# Side-chain replacements in a minibinder against redox-active disulfide protein 2

The starting design is a helical minibinder of 76 residues that has no reliably modelled position on its target, the bacterial redox-active disulfide protein 2. Every structure and binding effect described here is computed, not measured.

Target sequence: MSLFNHGKKKEETSSRCCGNCDATGMAKAEHEKTEGARIKILGSGCAKCNQLEAATKAALEQLGMDTAIDHITDFSQIAAYGVMSTPALVVDGKVVSYGKVLRTEEVLKILQRVR

Starting design: SAAQRFLREYIEGSIHEKRRVLRRLFRYVKEEAPSERDRRRARRLFMIMVRFYKPMAREEGVSVAEAERMERDMNN

A model of the two together, with the target as the first chain:
Amino acid sequence: MSLFNHGKKKEETSSRCCGNCDATGMAKAEHEKTEGARIKILGSGCAKCNQLEAATKAALEQLGMDTAIDHITDFSQIAAYGVMSTPALVVDGKVVSYGKVLRTEEVLKILQRVR
Amino acid sequence: SAAQRFLREYIEGSIHEKRRVLRRLFRYVKEEAPSERDRRRARRLFMIMVRFYKPMAREEGVSVAEAERMERDMNN
């Protein structure tokens, strides 16, 4: 029943959950979604991705929030978020926009709701 | 892998580039996949992509008729 991951992953000696839809794949995706910066940008670093990052940083600065942004470029990870068009903005593990570049004003509205 | 290349090209592409990826992936499933496992994987990817493609194409005023024909063929 209990997952066992110490020396590897867990202090308690629990091993993998038995038998179901394996939480390992979901836990990995969930781990990546919630680890690191609260704000993530998905995309290969093209001009649109840079524009979205700049607008997002400006919004974070105006709100006095941490301006750290993780840029996710691995397409398997991007697809695991359920995103099929980039750039995309992720806030606290939730995709709030994809396939377009939000203006700073639009990002401000989103961030004010999740401060 | 071929699936990763199709996915990258699709995700990064404009609506017109996404349509081209759909065409290429369709042909890959029908004619080029080297194994049944690869074909099944590619078919699943195609079905996800076309489902996502259609609303995006409609928003941009791009016809979805070709994508719908390919989707129907893939389901047969």

Each variant is made from the running best and compared with it. All replacements are in the binder.

## Glu12 to Asp

Replacing Glu12 with Asp in helix 1 is predicted to impair binding. The side chain keeps its negative charge and loses a methylene group. Neither design has a dependable pose, so contacts cannot explain the loss.

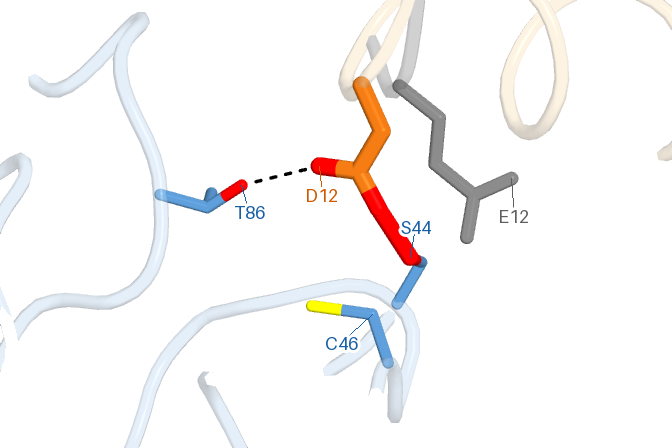
Glu12 to Asp, with the old side chain in gray, the new one in orange, and target Ser44, Cys46 and Thr86 in blue. These views use one predicted model apiece and draw its polar contacts as dashes; only those that persist from model to model count as bonds in the text.

## Phe52 to Leu

Phe52 to Leu, in helix 3, also impairs predicted binding. An aromatic ring gives way to a smaller, branched group, but the binder's placement remains too uncertain to show why this matters. The starting design stays the running best.

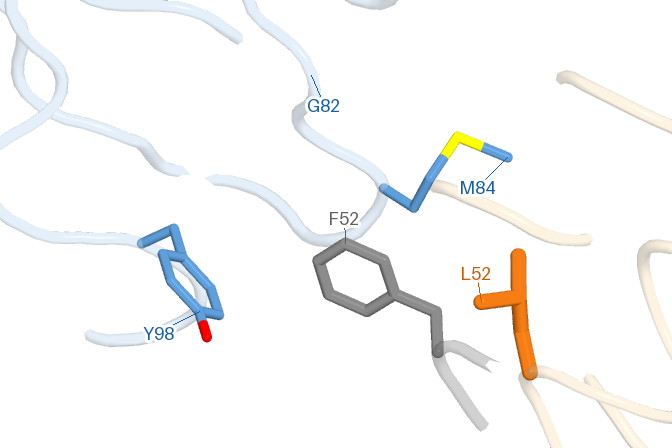
Phe52 to Leu, with target Gly82, Met84 and Tyr98.

## Gln4 to Met

Gln4 to Met, in helix 1, is predicted to improve binding. The binder now takes a defined position, with Met4 against Phe75 in a target helix. A flexible, nonpolar side chain plausibly suits that aromatic ring better than a polar amide does. Met4 is carried forward.

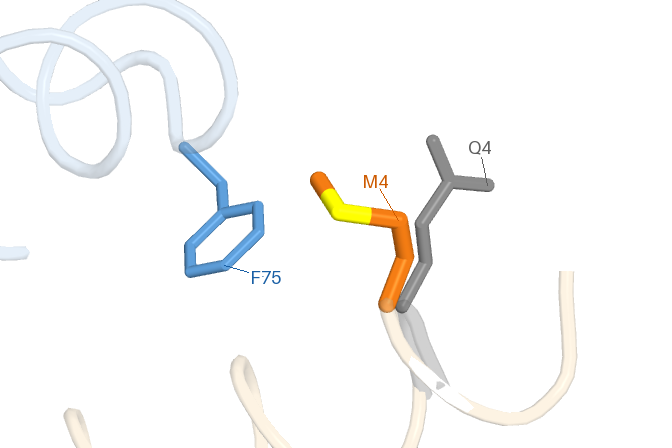
Gln4 to Met, with target Phe75.

## Ile11 to Val

Predicted binding improves with Ile11 to Val in helix 1. Both residues lie against target Phe75, Met84 and Ser85, and both form a backbone-to-backbone hydrogen bond with target Thr86. These unchanged contacts do not explain the gain, though the smaller valine may fit more easily where the backbones meet. Val11 is kept.

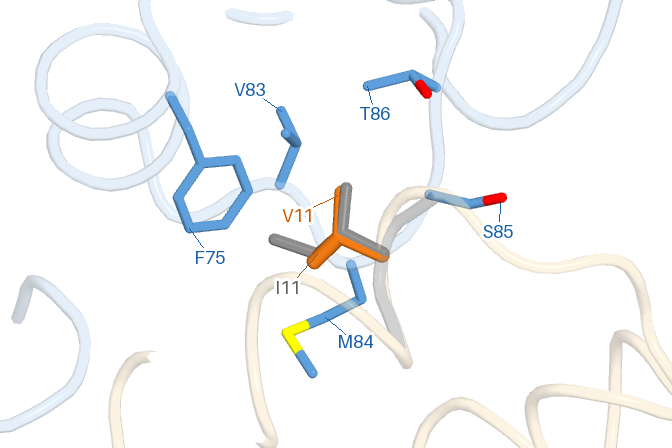
Ile11 to Val, with target Phe75 and Val83 through Thr86.

## Arg44 to Glu

Arg44 to Glu, a charge reversal in helix 3, leaves predicted binding essentially unchanged. Neither side chain has a lasting contact with the target. Elsewhere, binder Glu59 gains a salt bridge to target Lys100, while binder Ile48 loses its packing against target Met84. The effects may offset each other, and Arg44 stays.

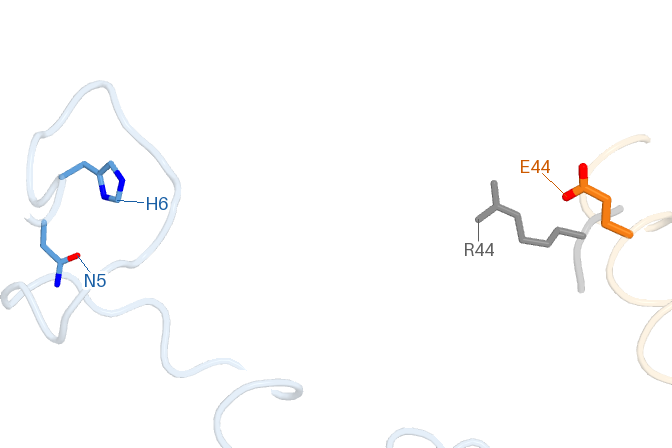
Arg44 to Glu, with target Asn5 and His6.

## Ala3 to Tyr, Lys18 to Thr, Arg41 to Val and Arg44 to Tyr

Together, Ala3 to Tyr, Lys18 to Thr, Arg41 to Val and Arg44 to Tyr are predicted to impair binding severely. The binder no longer has a well-defined pose. In the running best, Ala3 in helix 1 and both arginines in helix 3 lack persistent target contacts, whereas Lys18 in helix 2 hydrogen-bonds to target Ser85. Threonine may be too short to keep that bond, but this variant cannot single out a cause. None of the replacements is kept.

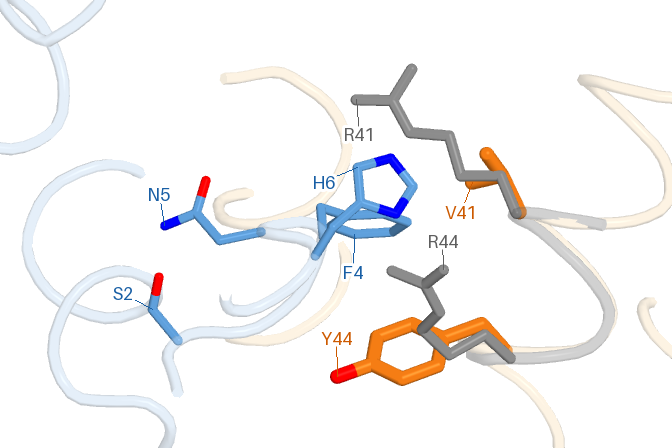
Arg44 to Tyr and Arg41 to Val, with target Ser2, Phe4, Asn5 and His6.

## Tyr10 to Phe

Tyr10 to Phe, in helix 1, improves predicted binding. Either ring rests on target Met84, so the difference presumably lies in the hydroxyl group, which can be costly to bury beside a nonpolar side chain. Phe10 joins the running best.

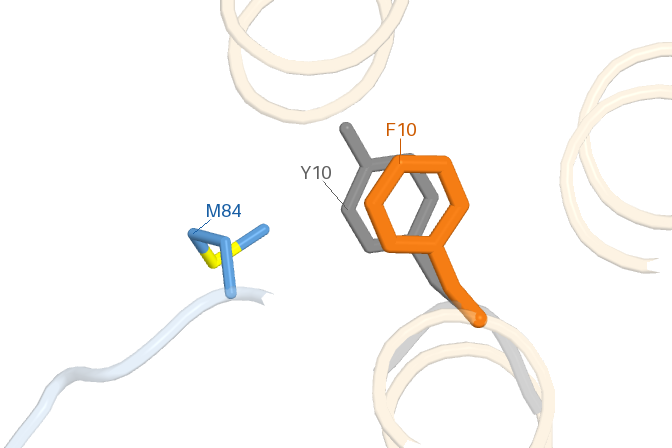
Tyr10 to Phe, with target Met84.

## Pro55 to Arg

Changing Pro55 to Arg in helix 3 is predicted to improve binding. Neither residue consistently touches the target, but binder Phe52 gains packing against target Ser85 as binder Met56 loses it. Proline lacks the backbone NH used in helical hydrogen bonds, so removing it may let the helix settle differently. Arg55 is carried forward.

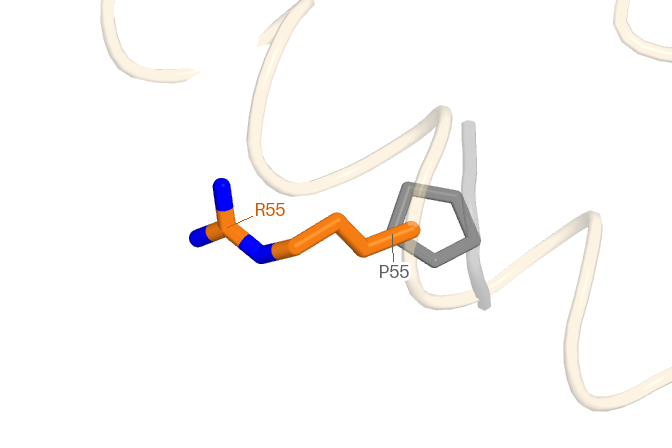
Pro55 to Arg, with no target residue near enough to be drawn.

## Arg8 to Lys, Val11 to Ile, Glu12 to Met and Ile48 to Arg

The combination of Arg8 to Lys, Val11 to Ile, Glu12 to Met and Ile48 to Arg impairs predicted binding. In helix 1, Lys8 still meets target Phe75, and Met12 packs against target Ser44, which Glu12 only grazes. Ile11 keeps valine's packing and its backbone-to-backbone bond, but loses a further hydrogen bond to target Thr86 present in the running best. In helix 3, Arg48 only brushes target Met84, where Ile48 packs. Either loss could contribute, and the variant is set aside.

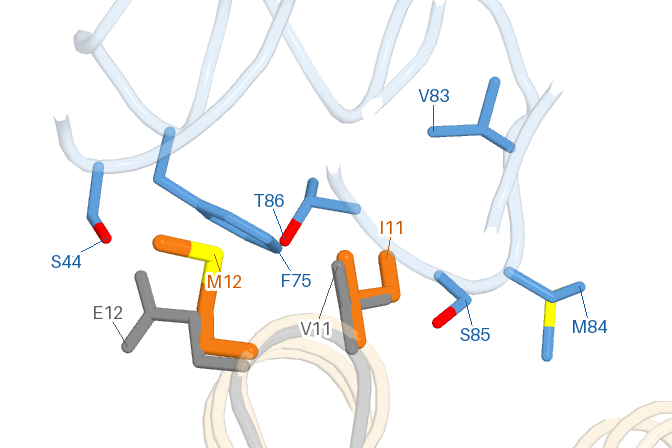
Val11 to Ile and Glu12 to Met, with target Ser44, Phe75 and Val83 through Thr86.

## Leu7 to Phe, Arg8 to Asp, Phe10 to Ile and Ile48 to Tyr

Predicted binding is greatly impaired by Leu7 to Phe, Arg8 to Asp, Phe10 to Ile and Ile48 to Tyr made together. In the running best, Leu7 touches target Phe75 and Met84, Arg8 lies against Phe75, and Phe10 and Ile48 meet Met84. The variant cannot be placed reliably. Reshaping so much of this surface may spoil the fit, although no single replacement can be blamed. All are dropped.

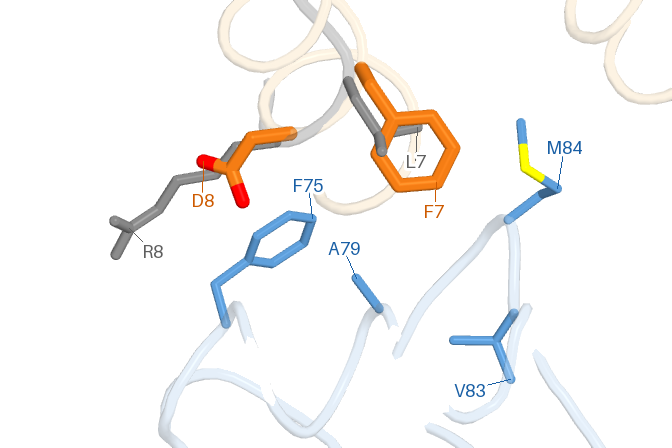
Leu7 to Phe and Arg8 to Asp, with target Phe75, Ala79, Val83 and Met84.

## Val11 to Ala

Val11 to Ala is predicted to impair binding sharply. Alanine retains contact with target Phe75 and the backbone-to-backbone bond with Thr86, but loses Met84, Ser85 and the additional bond to Thr86. The binder shifts, its Glu12 gaining a hydrogen bond to target Ser44 and its Met56 meeting target Ser85, without making up the loss. Since isoleucine also fares worse than valine, this site appears to favor an intermediate size. Val11 stays.

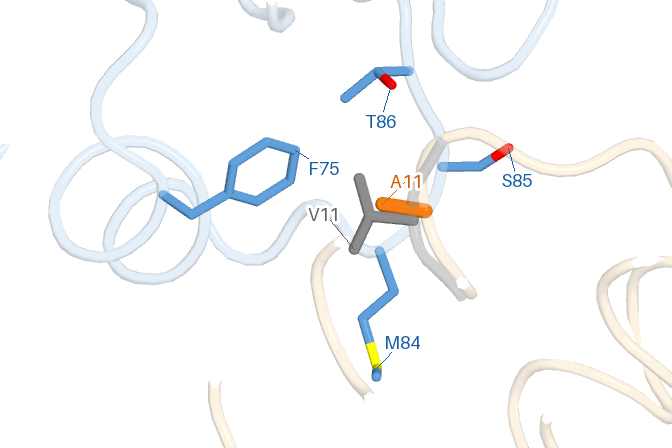
Val11 to Ala, with target Phe75, Met84, Ser85 and Thr86.

## Lys18 to Ile

Lys18 to Ile, in helix 2, strongly impairs predicted binding. Lysine hydrogen-bonds to target Ser85, which an isoleucine side chain cannot do, and the variant's pose is uncertain. A long, polar side chain seems important here, consistent with the earlier combination containing Thr18. Lys18 is retained.

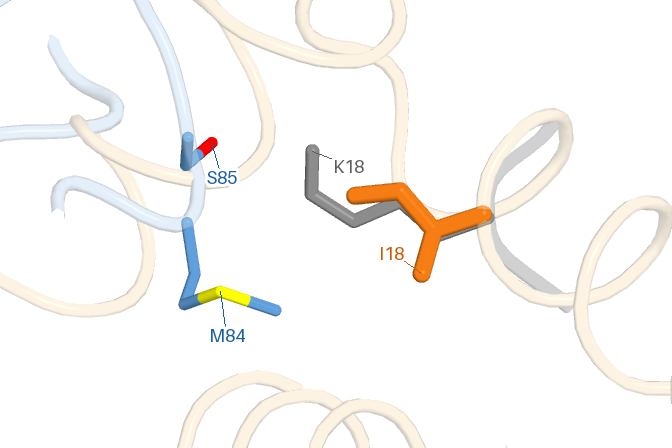
Lys18 to Ile, with target Met84 and Ser85.

## Phe52 to Leu in the current background

Made on the current running best, Phe52 to Leu is predicted to impair binding severely. The ring now lies across target Met84 and Ser85 in a loop and Tyr98 in a strand, and with leucine the binder loses its defined placement. Leucine is also hydrophobic, so the ring's breadth and flatness probably matter. Phe52 remains.

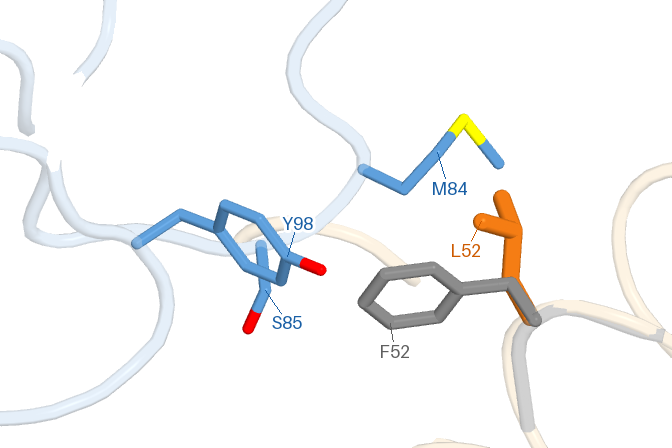
Phe52 to Leu, with target Met84, Ser85 and Tyr98.

## Arg8 to Leu

A large impairment in predicted binding follows Arg8 to Leu. Both side chains contact target Phe75, and the contact changes occur elsewhere. Binder Glu12 gains a hydrogen bond to target Ser44, but Ile48 loses target Met84, and Phe52 loses target Ser85 and Tyr98. A replacement in helix 1 thus seems to disturb how helix 3 sits. Arg8 stays.

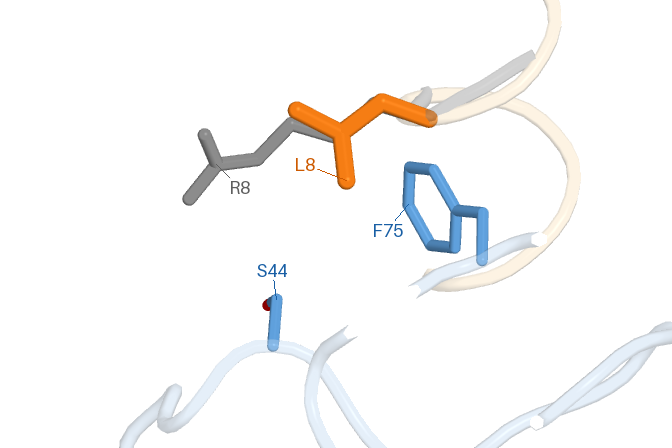
Arg8 to Leu, with target Ser44 and Phe75.

## Met4 to Ile

Met4 to Ile is predicted to impair binding. Methionine reaches target Phe75, whereas isoleucine finds no stable partner and the binder moves. Taken with the original glutamine, this suggests that the position needs both length and nonpolar character. Met4 is kept.

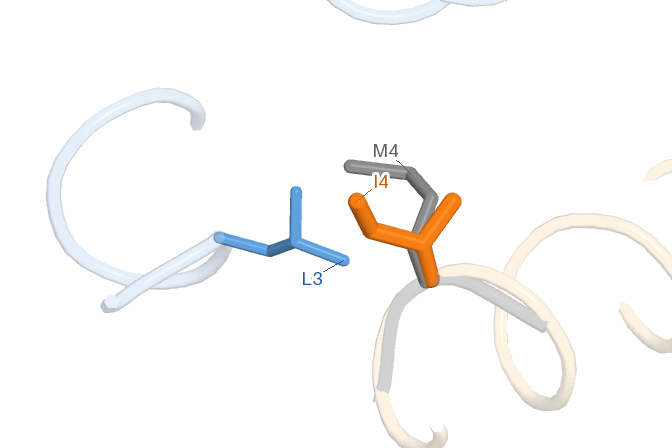
Met4 to Ile, with target Leu3.

## Leu7 to Tyr, Ile48 to Gln, Lys54 to Arg and Val64 to Thr

Together, Leu7 to Tyr, Ile48 to Gln, Lys54 to Arg and Val64 to Thr are predicted to improve binding. Where Leu7 meets target Phe75 and Met84, Tyr7 contacts target Leu3, Phe4, Phe75, Ile78 and Ala79 and hydrogen-bonds to the backbone of Val83. A ring with a polar tip plausibly suits this nonpolar patch bordered by backbone. Gln48 keeps the contact with target Met84 and adds Leu3.

Positions 54 in helix 3 and 64 in helix 4 make no lasting target contact before or after. Elsewhere, binder Glu12 gains packing against target Phe75 and a hydrogen bond to Ser44, and binder Lys18 gains a bond to the backbone of target Met84. Tyr7 shows the most visible change, but its contribution is not isolated. All the replacements are carried forward.

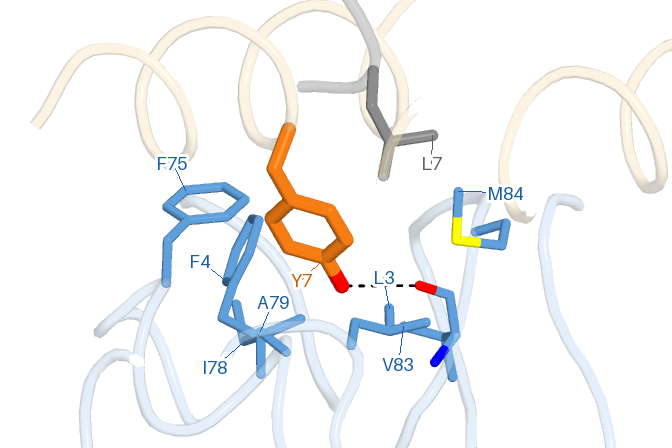
Leu7 to Tyr, with target Leu3, Phe4, Phe75, Ile78, Ala79, Val83 and Met84.

## The final design and what the target favors

This last variant is the best overall, with a confidently modelled interface and far better predicted binding than the start. It carries Gln4 to Met, Leu7 to Tyr, Tyr10 to Phe, Ile11 to Val, Ile48 to Gln, Lys54 to Arg, Pro55 to Arg and Val64 to Thr.

Final design: SAAMRFYREFVEGSIHEKRRVLRRLFRYVKEEAPSERDRRRARRLFMQMVRFYRRMAREEGVSTAEAERMERDMNN

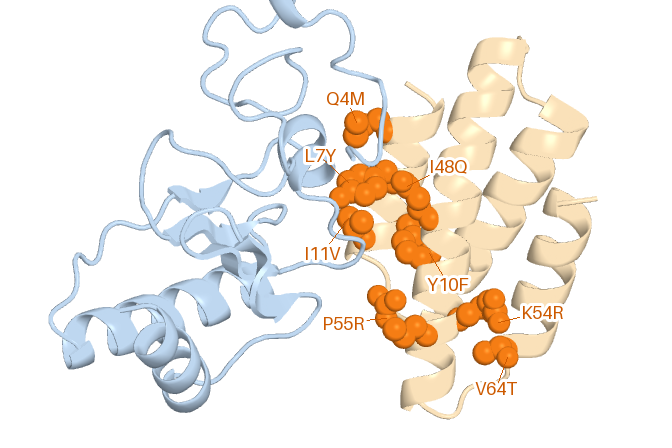
The final complex, with the target in pale blue, the binder in pale orange, and side chains that differ from the start as orange spheres.

The predictions favor a binder that covers target Phe75 and Met84 and hydrogen-bonds to the target loop from Val83 to Thr86. On helix 1, that means a long, nonpolar Met4, an Arg8 lying against Phe75, a plain aromatic ring at position 10, and a compact Val11 where the backbones meet. Helix 2 supplies the long hydrogen-bond donor Lys18. Helix 3 supplies the broad ring of Phe52 and does better with arginine than proline at position 55. Tyr7 and Gln48 extend the interface toward the target's N-terminus, though they are supported only as part of a group.

The predictions argue against isoleucine at positions 4 and 18, leucine at 8 and 52, and either alanine or isoleucine at 11. Even on this largely hydrophobic site, a nonpolar side chain appears to help only when its reach and shape fit.